# Nanobody substitutions against a Pirellulaceae response regulator

The target is a response regulator receiver protein from Pirellulaceae.

Target sequence: MTNRLTIAVIDNDESIRTALRRLLQASGYSVTTFASAEAFLQETVADGPDCLLLDMRLGGTTGLQLQQILLNADRSIPTVFLTSQQDHLSRQSAMQAGAFDVLRKPIDAEILLDSIHHALNHT

Starting nanobody, numbered sequentially along the chain: EVQLLESGGGLVQPGGSLRLSCAASGRTSNIRSMAWFRQAPGKERELVSEIWGNGDIYYADSVKGRFTISRDNSKNTLYLQMNSLKPEDTAVYYCNAYVWEGRTSKGYWGQGTLVTVSS

Computed backbone of the complex, before any changes:
């Protein structure tokens, strides 16, 4: 059996975490979900995921702050940000911080899977 | 690697129109977003308009209804149609693109094209 690629989902909304887990598992990925950046950071002392789906607006540590923490720790993970608003400053900030992509909620499954595919097959 | 080349700037009277072009070359299939920024003398560079890979478009409040962004994928060219120009639109306009490179997106900028709106 080939190793399955792992997607981590960080979003404080349980229904979104559940929907994304189901979609991504059906597409052949291993999926872990987290309600907060803090919960994700507690687990990532070991090997990290292959791709991160990261809610832009988290309580506590924000998605952009998490991205900076990972970069400072030399733990660059291809990251797709998820946003619920058309806040252009947040989208530009994410791209400037090195995000792989930024997608708007409600998330189109085909667009999401395409973005993840390219994030995991960057050659 | 993507190269961006702007054109179409110039001198125009208030109320006039200009169309800016930004030709993209290189590995253009990996472009995720393209945008127009502008920088007036003594001011910080500001986002004017952007278009994302999924077709989403944004306009700054100061240009809504007057400017139209578009992209011709067959020519890898970004356009900005600027109508009803005002003196406060005077600036150097820059083309920007974010391109998938490795594990991240990298930002590329053109050299800019000057737009002057003056009577």
């Amino acid at each position: 059996m080939t190793n399955r690629l792992t997607i981590a989902v960080i979003d404080n909304d349980e229904s979104i975490r559940t929907a994304l887990r189901r979609l991504l598992q059906a597409s052949g990925y291993s999926v872990t979900t987290f309600a907060s950046a803090e919960a994700f950071l507690q687990e990532t002392v070991a090997d990290g995921p292959d791709c991160l789906l990261l809610d832009m607006r988290l309580g506590g540590t924000t998605g952009l702050q998490l991205q900076q923490i990972l970069l400072n720790a030399d733990r660059s993970i291809p990251t797709v940000f998820l946003t619920s608003q058309q806040d252009h400053l947040s989208r530009q900030s994410a791209m400037q911080a090195g995000a792989f992509d930024v997608l708007r909620k409600p998330i189109d499954a085909e667009i999401l899977l395409d973005s993840i595919h390219h994030a995991l097959n960057h050659t | 690697e993507v190269q961006l080349l702007e054109s179409g700037g110039g001198l125009v009277q208030p109320g006039g129109s200009l169309r800016l072009s930004c030709a993209a070359s290189g590995r253009t299939s990996n472009i995720r977003s393209m945008a127009w920024f502008r920088q007036a003398p003594g001011k910080e560079r500001e986002l004017v308009s952007e278009i994302w890979g999924n077709g989403d478009i944004y306009y700054a409040d100061s240009v809504k209804g007057r400017f139209t962004i578009s992209r011709d994928n067959s020519k890898n060219t970004l356009y900005l149609q600027m109508n009803s120009l005002k003196p406060e639109d005077t600036a150097v306009y820059y083309c920007n693109a974010y391109v998938w490179e490795g594990r991240t997106s990298k930002g590329y900028w053109g050299q800019g094209t000057l737009v002057t709106v003056s009577s």

All structures and binding effects here are computed predictions, not measurements.

## R32→M and S105→P

Binder R32 forms a salt bridge with target D101, and binder S105 hydrogen-bonds to the target backbone at A99 and F100. Bearing R32→M and S105→P, the binder is predicted to bind far less strongly, so the starting design remains the current lead. No reliable pose emerges. Methionine lacks the charge, and proline lacks a hydroxyl and backbone NH, so either could be responsible.

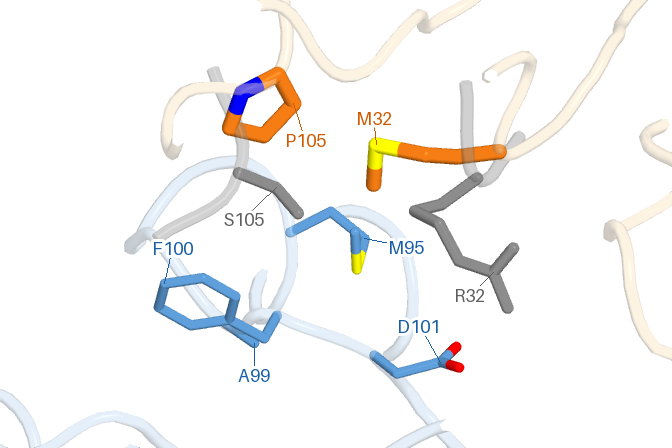
R32→M and S105→P near target A99, F100 and D101, with old side chains gray, new ones orange and target residues blue. Only one of the repeated predictions is pictured each time, with dashes for its possible hydrogen bonds; the discussion ignores those that don't recur across predictions.

## Y58→N and W100→Q

Binder Y58 rests against target H88 and hydrogen-bonds to it, while binder W100 contacts target F100, S115 and H118. With Y58→N and W100→Q, the binder is a far weaker predicted hit than the current lead. It cannot be placed confidently, perhaps because two small amides cannot replace the aromatic surfaces.

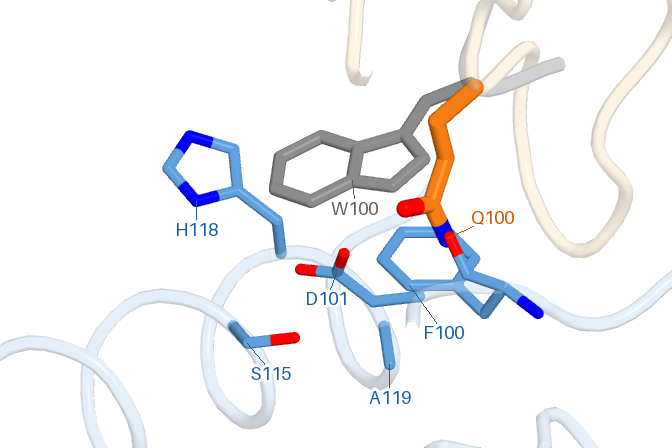
W100→Q, overlaid on the earlier pose, near target F100, S115 and H118.

## W52→F

Binder W52, in CDR2, lies against target R91 and V102. Upon W52→F, the complex is expected to form far less readily. The binding geometry becomes uncertain, suggesting that this site needs the larger indole rather than just any aromatic ring.

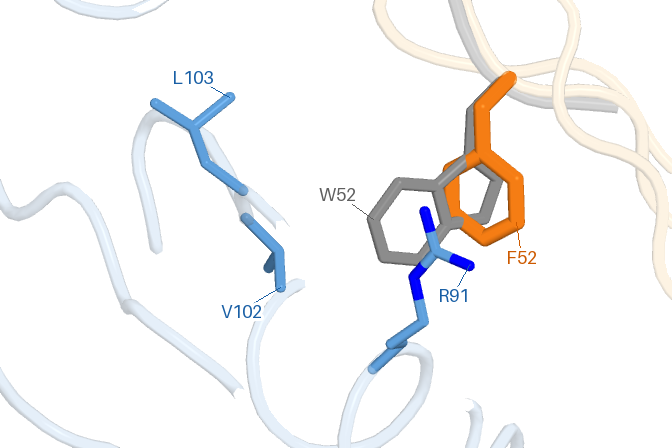
W52→F, overlaid on the earlier pose, near target R91, V102 and L103.

## W52→H and D56→Y

Binder W52 touches target R91 and V102, and binder D56 forms salt bridges with target R91 and R104. Applied together, W52→H and D56→Y are predicted to be highly detrimental to binding. There is no dependable pose to inspect, but a smaller ring and a lost negative charge are both plausible causes.

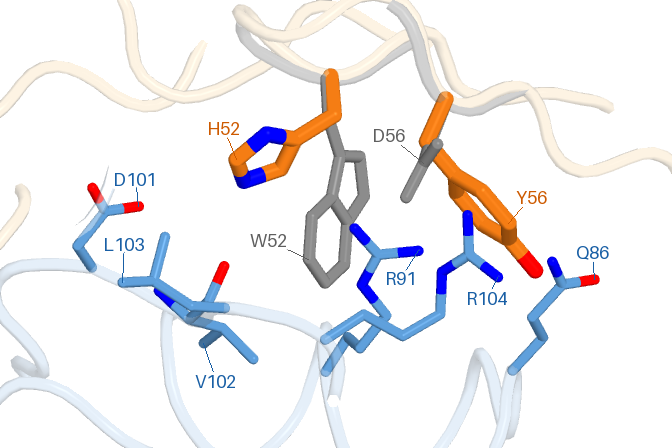
W52→H and D56→Y, overlaid on the earlier pose, near target R91, V102 and R104.

## N54→H and G102→D

Binder N54 only grazes target I111, as binder G102 does target F100 and H122. The N54→H, G102→D variant is predicted to bind more avidly than the current lead, and both substitutions carry forward.

Binder H54 hydrogen-bonds to target D101 and meets target L103 and I111, while binder D102 makes no lasting contact. Histidine's flat, polar ring may suit this patch of acidic and hydrophobic residues. However, several CDR3 contacts also shift, and this variant cannot separate the two substitutions.

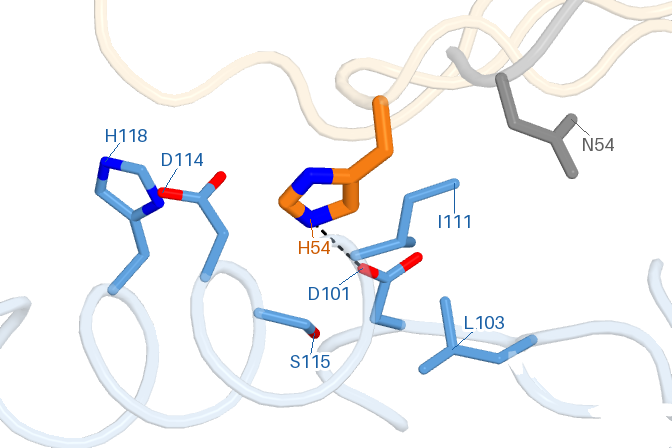
N54→H near target D101, L103 and I111.

## Y98→W

Binder Y98, in CDR3, sits against M95 and Q96 on a target helix. Compared with the current lead, Y98→W is predicted to enhance affinity, and it is kept. Tryptophan retains both contacts and adds a hydrogen bond to target Q92. This apparently outweighs two losses: binder F37 leaves target Q92, and binder S105 loses a backbone hydrogen bond with target G98.

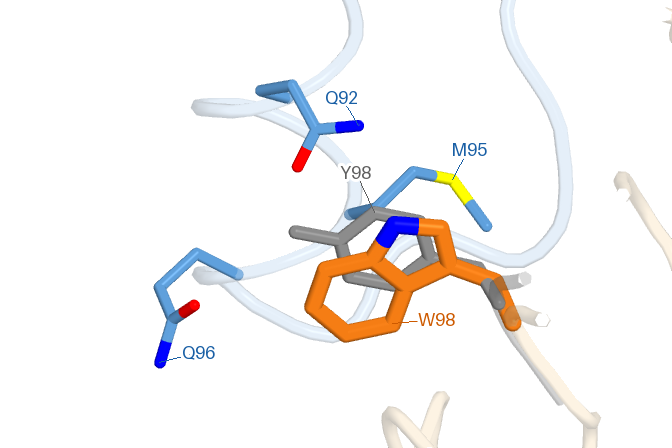
Y98→W near target Q92, M95 and Q96.

## H54→N

Binder H54 hydrogen-bonds to target D101 and the V102 backbone, and touches target L103 and I111. Bearing the H54→N reversion, the binder is predicted to bind less strongly, so histidine stays. Asparagine merely brushes target R91. Because binder D102 is unchanged, this isolates a benefit from histidine, probably its combined packing and hydrogen bonding.

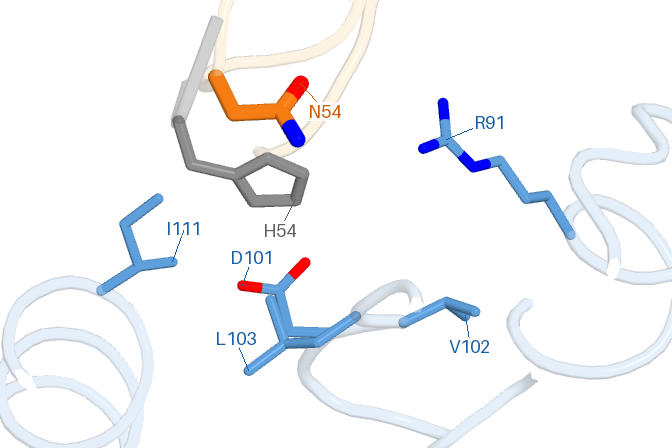
H54→N near target D101, V102, L103 and I111.

## N96→T and W98→I

Binder N96 scarcely reaches target Q92, whereas binder W98 engages target Q92, M95 and Q96. With N96→T and W98→I, the binder is a much weaker predicted hit than the current lead. No convincing pose results. Losing the indole's broad face and NH seems the likelier cause, though T96 may contribute.

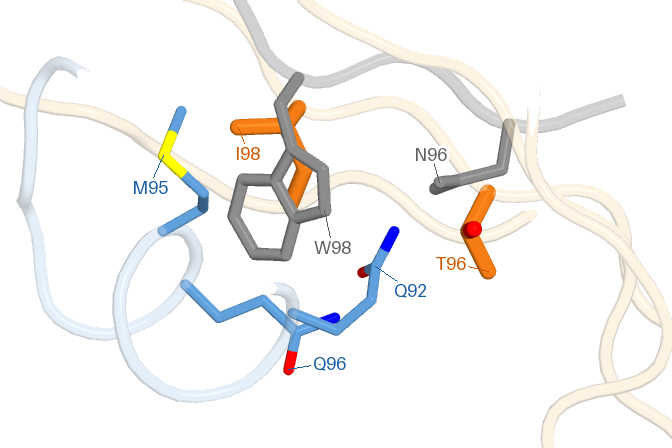
N96→T and W98→I near target Q92, M95 and Q96.

## W52→L and D56→N

Binder W52 now covers target R91, M95 and V102, while binder D56 pairs with target R91 and R104. Upon W52→L and D56→N, the complex is expected to form less readily. Leucine reaches only R91, asparagine holds no steady contact, and binder H54 loses target L103. Both reduced packing and the missing charge probably matter.

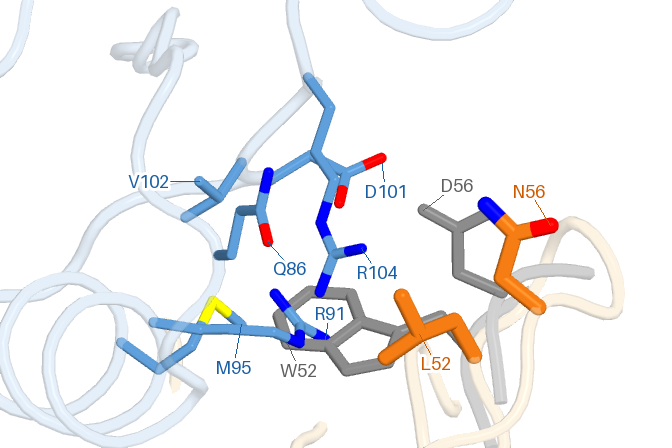
W52→L and D56→N near target R91, M95, V102 and R104.

## R32→V

Binder R32, in CDR1, lies along target F100 and pairs with target D101. Applied to the current lead, R32→V is predicted to be detrimental to binding. Valine touches target M95 instead, a small hydrophobic contact that seems unable to replace arginine's reach and charge.

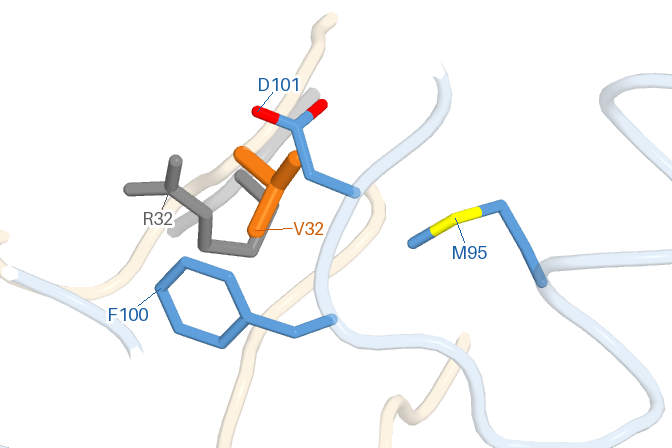
R32→V near target M95, F100 and D101.

## E50→N

Binder E50, in CDR2, hydrogen-bonds to target H88. The E50→N variant is expected to bind less avidly than the current lead. Asparagine finds no stable partner, perhaps because it is shorter and neutral. New contacts from binder F37 and R103 to target Q92 and P78, respectively, do not appear to compensate.

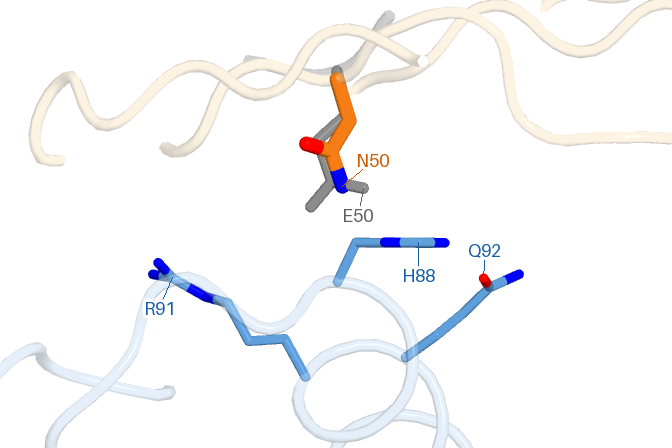
E50→N near target H88, R91 and Q92.

## R103→K

Binder R103, in CDR3, only skims target S76 and T123. Compared with the current lead, R103→K is predicted to roughly preserve affinity, and it is not adopted. Lysine just brushes T123, consistent with a peripheral position that accepts either positive side chain.

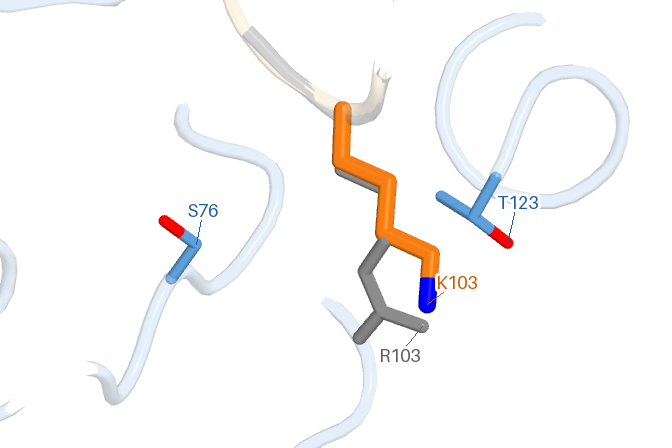
R103→K near target S76 and T123.

## D56→N and I57→L

Binder D56 bridges target R91 and R104, while binder I57 hardly contacts target Q86. Bearing D56→N and I57→L, the binder is predicted to bind less strongly. Neither new residue keeps a steady contact. Asparagine resembles aspartate in shape, so lost charge is the likely explanation, although the substitution is never tested alone.

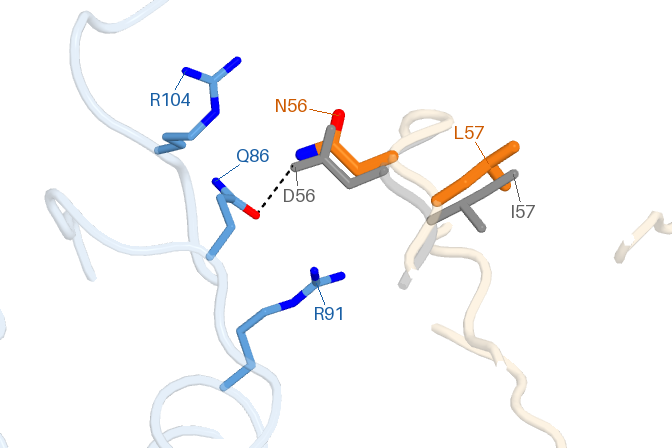
D56→N and I57→L near target Q86, R91 and R104.

## G53→R and Y58→S

Binder G53 has no persistent target contact, and binder Y58 leans on target H88. With G53→R and Y58→S, the binder is a stronger predicted hit and becomes the current lead.

R53 also has no steady partner, but binder S58 and the backbone of binder Y59 both hydrogen-bond to target H88. Framework residue F37 regains target Q92. The small serine may let this stretch of CDR2 settle closer, though an indirect effect of R53 cannot be excluded.

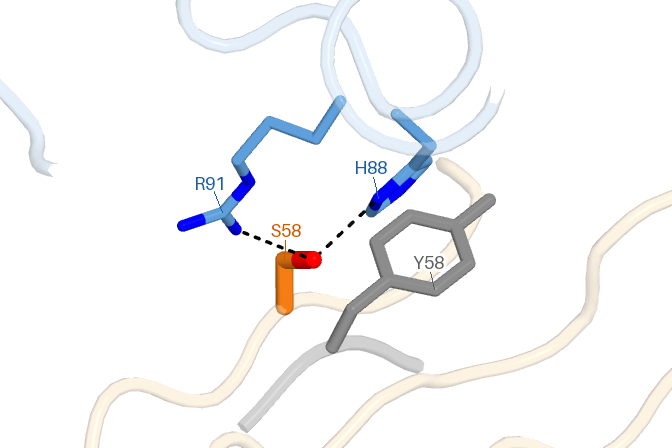
Y58→S near target H88 and R91.

## N30→S and W98→Y

Binder N30 hydrogen-bonds to target H122, and binder W98 bonds to target Q92 while covering M95 and Q96. Upon N30→S and W98→Y, the complex is expected to form far less readily. Tyrosine keeps the packing, but both hydrogen bonds disappear. This fits the earlier preference for tryptophan, with S30 possibly adding to the cost.

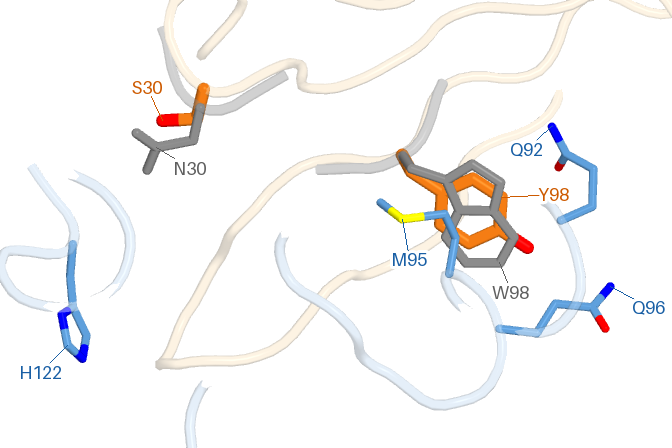
N30→S and W98→Y near target Q92, M95, Q96 and H122.

## W98→Q and W100→S

Binder W98 engages target Q92, M95 and Q96, and binder W100 nestles against target P78, A99, F100 and H122. Applied together, W98→Q and W100→S are predicted to be severely detrimental to binding. No trustworthy pose remains, plausibly because CDR3 loses much of its packing surface.

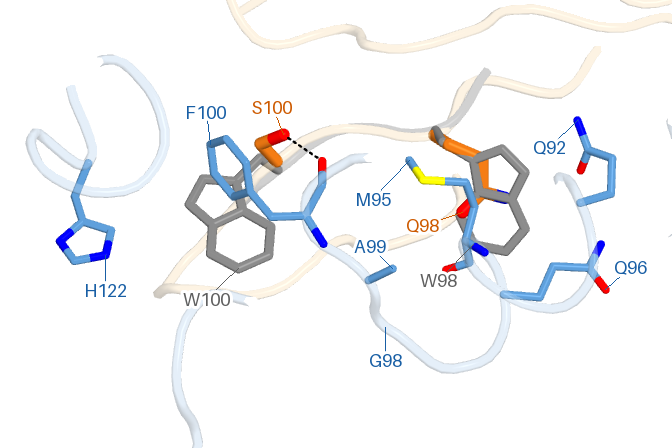
W98→Q and W100→S near target Q92, M95, F100 and H122.

## Final design: G53→R, N54→H, Y58→S, Y98→W and G102→D

The best design overall is predicted to bind far better than the starting nanobody, with moderate confidence in its modelled interface.

Final sequence: EVQLLESGGGLVQPGGSLRLSCAASGRTSNIRSMAWFRQAPGKERELVSEIWRHGDISYADSVKGRFTISRDNSKNTLYLQMNSLKPEDTAVYYCNAWVWEDRTSKGYWGQGTLVTVSS

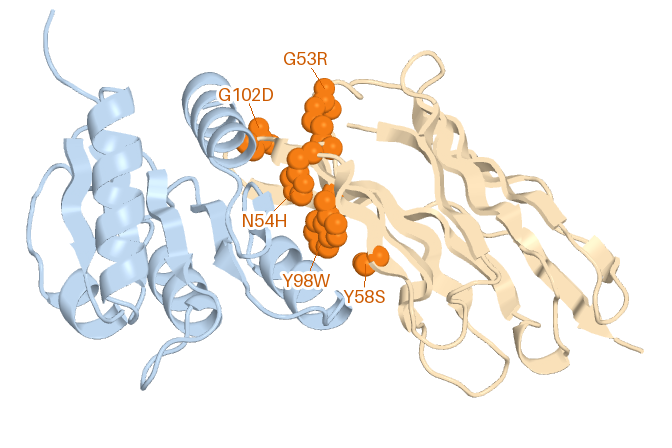
The final complex, with the target pale blue, the binder pale orange and side chains that differ from the start as orange spheres.

## What the target wants from a binder

The predictions favor tryptophan at binder positions 52 and 98, against the target helix carrying R91, Q92, M95 and Q96. Binder W100, over target F100, also appears important, though it is only replaced in paired substitutions.

Around this aromatic core, they favor complementary charges: binder R32 opposite target D101, binder D56 opposite target R91 and R104, and binder E50, which in the final model pairs with target R91 and hydrogen-bonds to Q92. Histidine suits binder position 54, reaching both target D101 and the hydrophobic L103 and I111. Serine at binder position 58, beside target H88, is favored together with binder R53.

The predictions argue against shrinking the tryptophans, even to other aromatics at 52 or 98, and against neutralizing those charged residues. More tentatively, they discourage proline at binder position 105, where serine hydrogen-bonds to the target backbone.